A two-helix binder for a Treponema LuxR-family regulator

The target is a two-component transcriptional regulator of the LuxR family from Treponema, and the sequence shown may be only one of its domains.

Target sequence: MQGVKILCVEDNLSLLENIQNMFKPYCTFFAACNGKDALEKIKEEIPDLIISDMVMPVMDGKAFFEICRRDEKLKTIPFLFLTGVQDSKLRRVSIKEGAVDYIFKPFSQTELLLKVYSILSLKVNVKKDFARTITDFINKTAEISSGSKLNSDLPFASAADSKENRICAYKKFGLSSREIEIAELLLKNQTNKQIAKELFIATSTVATHIQHIYEKFGVKSRSEWIQSVMSL

Starting binder: DREEKERMMSEFLSNQDVKLKQLDEIYAEFEEMEESGEFDEEEREEFIEEFERILKRMFKEFIEFLEFEDEEQ

Backbone model:
Amino acid sequence: MQGVKILCVEDNLSLLENIQNMFKPYCTFFAACNGKDALEKIKEEIPDLIISDMVMPVMDGKAFFEICRRDEKLKTIPFLFLTGVQDSKLRRVSIKEGAVDYIFKPFSQTELLLKVYSILSLKVNVKKDFARTITDFINKTAEISSGSKLNSDLPFASAADSKENRICAYKKFGLSSREIEIAELLLKNQTNKQIAKELFIATSTVATHIQHIYEKFGVKSRSEWIQSVMSL
Amino acid sequence: DREEKERMMSEFLSNQDVKLKQLDEIYAEFEEMEESGEFDEEEREEFIEEFERILKRMFKEFIEFLEFEDEEQ
């Protein structure tokens, strides 16, 4: 038997390479750039876990998932979806049949590792308490691993495409040029004081701009705002 | 051998529990320092690096355990 096999389906090569570097020391890692390419790779070797982006050219993650779920040999393979939508309400009420889970972009190495650990722990015939303990620990440590504390290091986000999409969305929400600059610094987990220093403006001015950003997004906190932005 | 498999499972779970407790302790200290506002960025990064180092060891041991179970089937 070969070791644990992970197939990652992601069209962003920088993100794919970062994920590969993270897991290659531990697992056999296979890469595909879309759902059609992934199906070809699976013919050669059936993976133990599939990490797949939701949005991809040619064949997106949902179409790929549905094809796998119709195949008797593939329907039990757990999926971890990479998505730009953060909806903790949906995750809590979703039934995870076939071991489906989601991780929201941007994410840290810690977040991805914990998610993969949790999913793979469900495949072993270990006591249910162990798998539950890992899952509870993930939820407990969300602030350590969440984007607000690690946003300045977003190695597992699509940097180029994600930034362009964010800027376009900021403009659609009506952010001014200065507000856009502040929004990007907020994603880097910078304090109002640090932002003020970098932009050469008063801290109170930064606070006013941040309040306007929140108002335009319809949110009341940095956490809510970050969640709104990551859903883009 | 059933007894060997049960011993290895018990040892694996015990080793994982020790590391989970270490992670809990790091997390508790991290939370305390966050609430006090006494963290600088370098100290925060050190806690995150320690947390990640232990988690990577847990994951490595877990993968090794999964590979051992596959060989015994």

How does the starting design sit? Its helix 1 runs along the target's Phe130 to Lys149 stretch, where Leu23 packs on Phe137 and Asp24 forms a salt bridge with Lys140. Its helix 2 covers Thr110 to Val124, with Phe59 surrounded by target residues Phe23, Tyr26, Cys27, Leu113, Val116, Tyr117 and Leu120. All structures and binding outcomes here are computed by a prediction model; none is measured in a laboratory. Each variant is compared with the parent, the best design so far.

1. On helix 1, Leu23 packs on target Phe137, while Tyr27 packs on Lys140, Thr141 and Ile144 and hydrogen-bonds to the backbone of Lys140. How does L23E + Y27E look for binding?

Prediction: Poor; binding deteriorates by a wide margin, and the parent stays. The model cannot place this variant confidently, so there are no new contacts to read. A likely reason is that two negative charges replace side chains resting on a largely nonpolar surface, though the swaps are not separated.

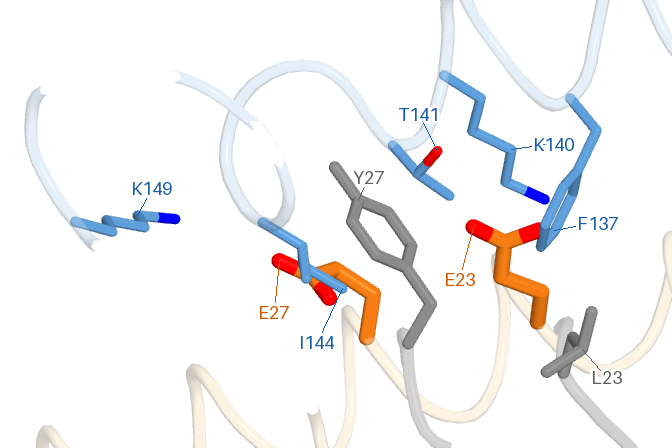
Close-up of L23E and Y27E laid onto the earlier design's pose, with old side chains gray, new ones orange, and target residues Phe137, Lys140, Thr141, Ile144 and Lys149 blue. Each close-up shows one of several predicted models, with close polar atoms joined by dashes; the discussion ignores those that don't recur across predictions.

2. Leu13 packs on target Phe130, Lys56 only comes near Tyr26, Gln109 and Leu113, and Phe59 fills the pocket described above. Is binding to the target worse or better with L13D + K56M + F59V?

Prediction: Worse, by a large step, so the parent is kept. Again no trustworthy pose emerges. Valine is smaller than phenylalanine and aspartate is charged, so lost filling at 59 and a buried charge at 13 are both plausible causes; the trio cannot be untangled.

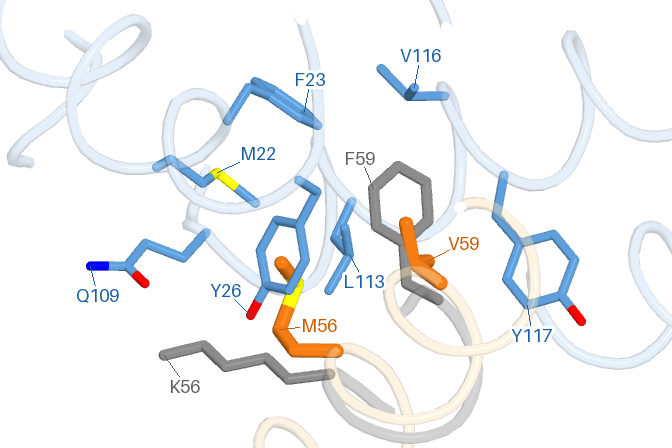
Close-up of F59V and K56M laid onto the earlier design's pose, with target residues Met22, Phe23, Tyr26, Gln109, Leu113, Val116 and Tyr117.

3. Glu52, on helix 2, hydrogen-bonds to target Thr110. Is the E52L variant a stronger binder?

Prediction: Yes, stronger, and L52 joins the parent. Leu52 now packs on Gln109 and Thr110, while Ile48 loses its contact with Leu150. Since this swap stands alone, the predicted gain belongs to it; probably a nonpolar side chain suits this spot better than a charged one.

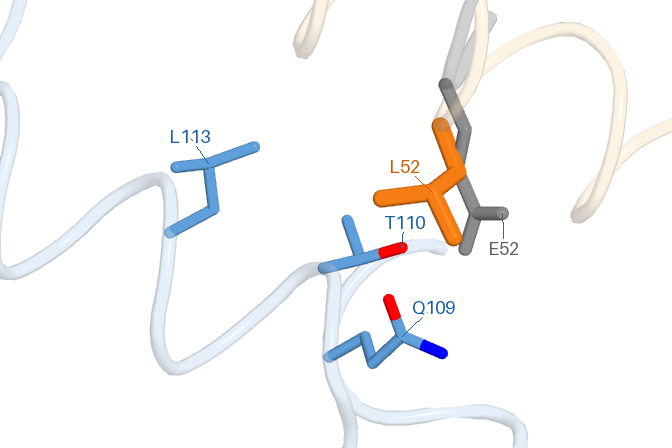
Close-up of E52L, with target residues Gln109, Thr110 and Leu113.

4. Phe47 has no lasting contact with the target, Lys56 hydrogen-bonds to Gln109 and packs on Leu113, and Leu66 packs on Val4 and Val124. State how the F47Q + K56R + L66H substitution alters the interaction between the binder and the target.

Prediction: The interaction is diminished, and the parent is unchanged. Arg56 keeps the hydrogen bond but not Leu113; His66 keeps Val124 but not Val4; Gln47 still touches nothing steadily. Met9 and Phe12 also lose their target contacts. The more polar histidine may suit the two valines less well, but the loss is shared among three swaps.

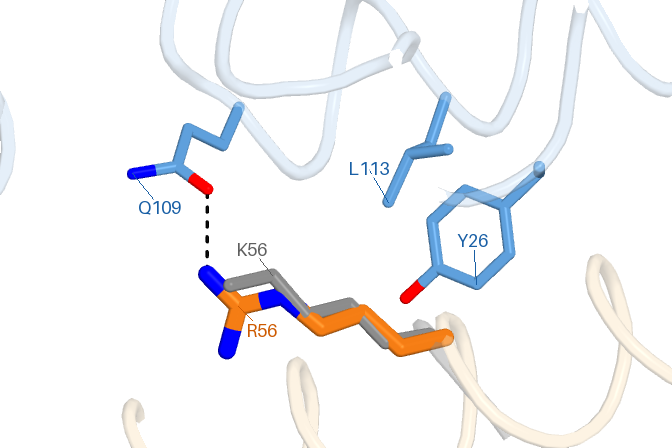
Close-up of K56R, with target residues Tyr26, Gln109 and Leu113.

5. Leu23 still packs on target Phe137. If L23I went into the binder, would the complex with the target be more or less stable?

Prediction: Less stable, so Leu23 remains in the parent. Ile23 makes no steady contact. Nearby, Leu20 leaves Ile134 and Tyr27 loses both its packing on Lys140 and its hydrogen bond to that residue's backbone, although Ile48 and Met58 gain contacts. Isoleucine is just as greasy as leucine, so the difference probably lies in its shape.

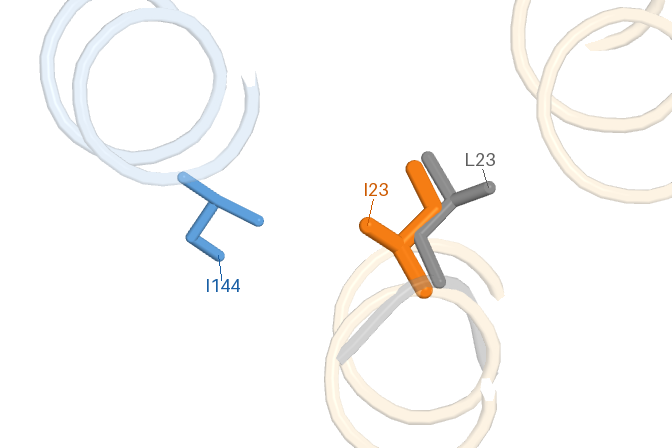
Close-up of L23I, with the old binder laid onto the new pose and target residue Ile144.

6. Leu66 packs on target Val4 and Val124, near the end of helix 2, where Phe68 has no steady contact. Could you kindly advise me whether L66I + F68W weakens or strengthens the grip of this binder on the target?

Prediction: Strengthens it, and both swaps enter the parent. Ile66 keeps both valines, and Trp68 still has no steady partner. The contacts therefore do not explain the predicted gain, nor show which swap matters.

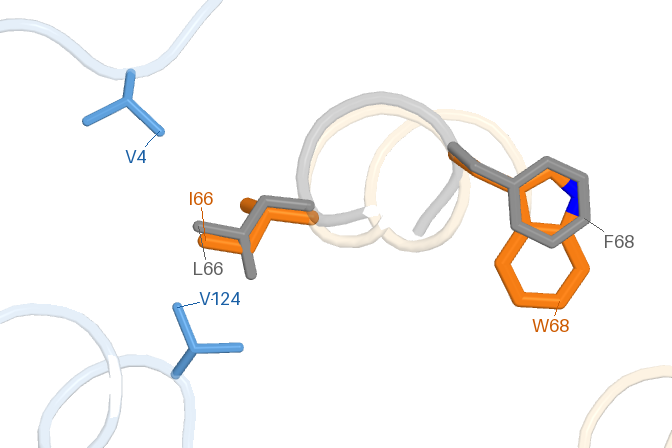
Close-up of L66I and F68W, with target residues Val4 and Val124.

7. Phe62 packs on target Tyr117, Leu120, Ser121 and Phe130. How does F62L look for binding?

Prediction: Promising: binding improves, and L62 is carried forward. Leu62 holds all but Phe130. The pose shifts: Phe65 now packs on Val124, while Tyr27 leaves Thr141 and Phe30 leaves Glu143 and Ile144. The smaller, still nonpolar leucine may let the helix settle better, but the contact list alone doesn't show why.

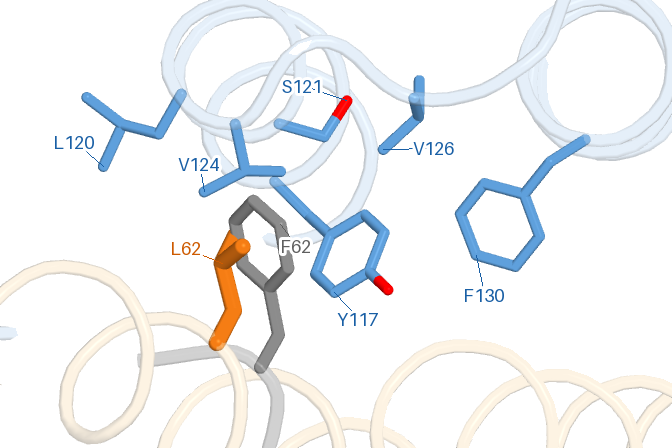
Close-up of F62L, with target residues Tyr117, Leu120, Ser121, Val124, Val126 and Phe130.

8. Phe30, on helix 1, packs on target Lys149 and Leu150. Is binding to the target worse or better with F30Y?

Prediction: Neither; unchanged, and the parent keeps Phe30. Tyr30 packs on Ile144 instead, and Ile48 loses Leu154. Tyrosine remains aromatic, which may be why its added polar group costs nothing visible.

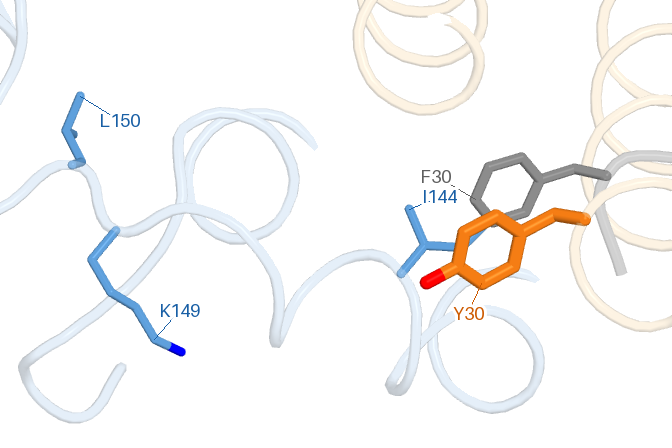
Close-up of F30Y, with target residues Ile144, Lys149 and Leu150.

9. Phe51 packs on target Thr110, Phe137 and Leu150; Phe59 sits in its pocket of seven residues; Glu69 hovers near Lys123 and Val124. Is the F51H + F59Y + E69A variant a stronger binder?

Prediction: No, it's a far weaker binder, and the parent stands. The model offers no reliable placement. Histidine and tyrosine both bring polarity to mostly nonpolar surroundings, a plausible reason, but the three swaps come as a package.

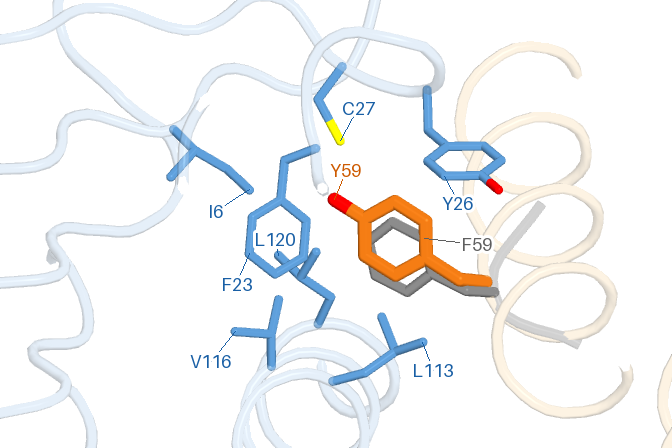
Close-up of F59Y laid onto the earlier design's pose, with target residues Ile6, Phe23, Tyr26, Cys27, Leu113, Val116 and Leu120.

10. Gln16 hydrogen-bonds to target Tyr117 and packs on Phe130, while Phe30 packs on Lys149 and Leu150. State how the Q16R + F30Y substitution alters the interaction between the binder and the target.

Prediction: It leaves the interaction unaltered, and neither swap is kept. Arg16 holds Phe130 but drops the hydrogen bond; Tyr30 moves to Ile144. Arg44 gains Ser148 and Gly147, including a hydrogen bond to the latter's backbone, whereas Leu13 loses Phe130 and Ile48 loses Leu150. These gains and losses may roughly cancel.

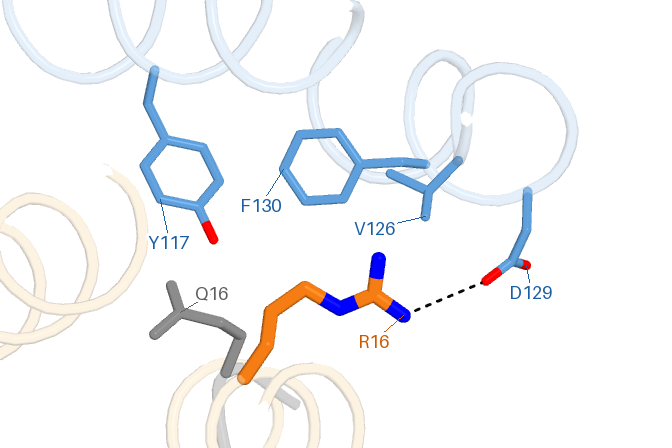
Close-up of Q16R, with target residues Tyr117, Val126, Asp129 and Phe130.

11. Leu20 packs on target Thr133 and Ile134. If L20E went into the binder, would the complex with the target be more or less stable?

Prediction: About equally stable, so the parent keeps Leu20. Glu20 forms a salt bridge with Lys128 in a shifted pose, but Asp24 loses its own with Lys140. The new pairing of opposite charges may compensate for the lost nonpolar packing.

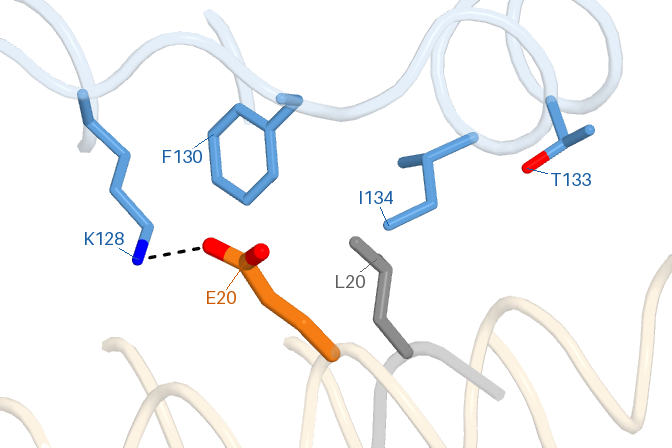
Close-up of L20E, with target residues Lys128, Phe130, Thr133 and Ile134.

12. Glu34 packs on target Lys149, Phe51 on Thr110, Phe137 and Leu150, and Phe59 fills its usual pocket. Could you kindly advise me whether E34D + F51L + F59W weakens or strengthens the grip of this binder on the target?

Prediction: Weakens it, severely, and the parent is retained. Asp34 has no steady contact and Leu51 keeps only Thr110. Trp59 holds most of the pocket and adds Ile6, but loses Cys27. Tryptophan's extra bulk may strain the pocket, though the other swaps could equally contribute.

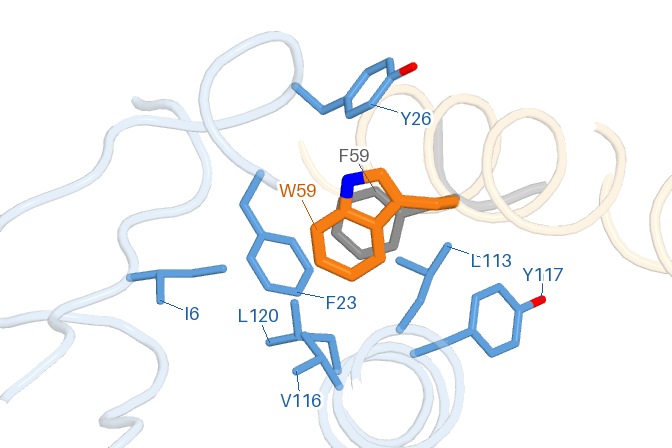
Close-up of F59W, with target residues Ile6, Phe23, Tyr26, Leu113, Val116, Tyr117 and Leu120.

13. Gln16 hydrogen-bonds to target Tyr117 and packs on Phe130, Glu34 packs on Lys149, and Leu55 packs on Thr110, Leu113 and Leu114. How does Q16R + E34K + L55T look for binding?

Prediction: Promising: binding improves, and all three swaps enter the parent. Arg16 packs on Tyr117 and Phe130, Thr55 keeps all its partners, and Lys34 has none. In the shifted pose Tyr27 hydrogen-bonds to Glu143 and Phe30 reaches Ile144. These contacts don't reveal which swap helps.

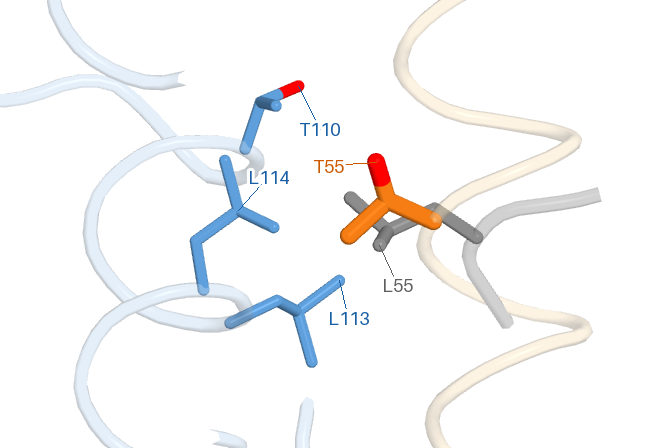
Close-up of L55T, with target residues Thr110, Leu113 and Leu114.

14. Phe30 now packs on target Glu143 and Ile144, and Phe51 on Phe137, Thr141 and Ile144. Is binding to the target worse or better with F30Y + F51I?

Prediction: Neither; unchanged, and the parent keeps both phenylalanines. Tyr30 stays on Ile144, while Ile51 makes only loose contact. Tyr27 exchanges Glu143 for Phe137 and Thr141, and Asp24 loses its salt bridge with Lys140. Isoleucine's remaining nonpolar character may be enough at 51.

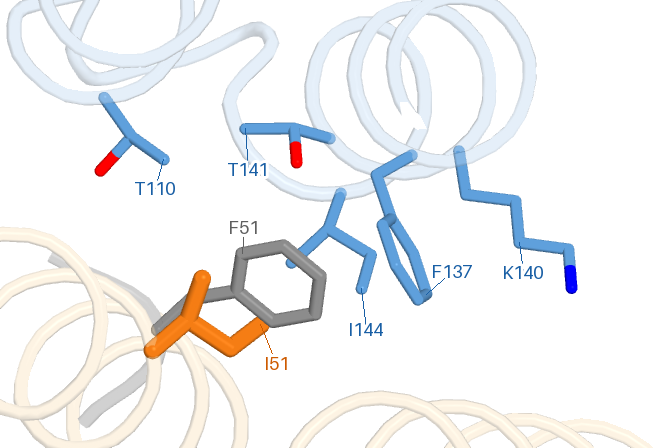
Close-up of F51I, with target residues Thr110, Phe137, Lys140, Thr141 and Ile144.

15. Phe65 packs on target Val124. Is the F65K variant a stronger binder?

Prediction: No, it binds about as well, and the parent keeps Phe65. Lys65 still packs on Val124; Ile66 gains Lys123, while Ile48 loses Ile144. Lysine's long carbon chain can probably replace the phenylalanine contact here.

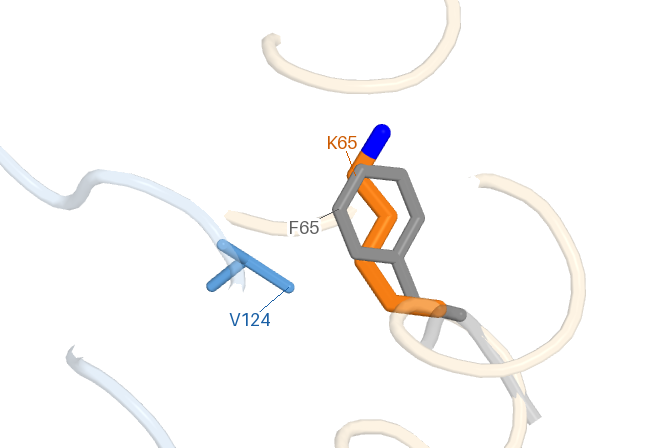
Close-up of F65K, with target residue Val124.

Which design leads at the end? It is the start plus Q16R, E34K, E52L, L55T, F62L, L66I and F68W, and it is predicted to bind far better than the start.

Final binder: DREEKERMMSEFLSNRDVKLKQLDEIYAEFEEMKESGEFDEEEREEFIEEFLRITKRMFKELIEFIEWEDEEQ

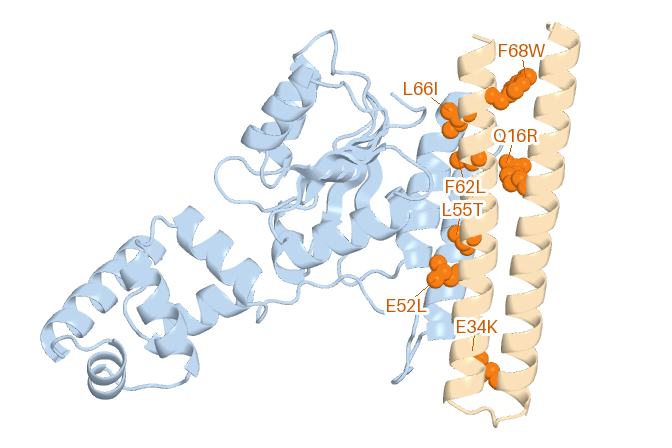
The whole final complex, with the target pale blue, the binder pale orange, and side chains that differ from the start shown as orange spheres.

What does this target want from a binder? The predictions favor a nonpolar face on helix 2. Leucine at 52 and at 62 has the clearest support, since each swap was tried alone. Position 66 seems to want a nonpolar side chain against Val4 and Val124; isoleucine arrived with F68W, and histidine fared poorly only in company. Phe59 is best left alone: valine, tyrosine and tryptophan all appear in severe losses, though never by themselves.

On helix 1, Leu23 suits Phe137: isoleucine alone is predicted to weaken binding, and glutamate fails alongside Y27E. That failure is also a reason, less certain, to keep Tyr27. Other places are more forgiving: 20 accepts leucine or glutamate, 30 phenylalanine or tyrosine, and 65 phenylalanine or lysine. Isoleucine at 51 is tolerated alongside F30Y. Arg16, Lys34 and Thr55 are best treated as a set, because their separate effects remain unknown. Above all, the predictions advise against placing charge where nonpolar packing dominates, unless an opposite charge such as Lys128 is within reach, and against reshaping side chains that already fit.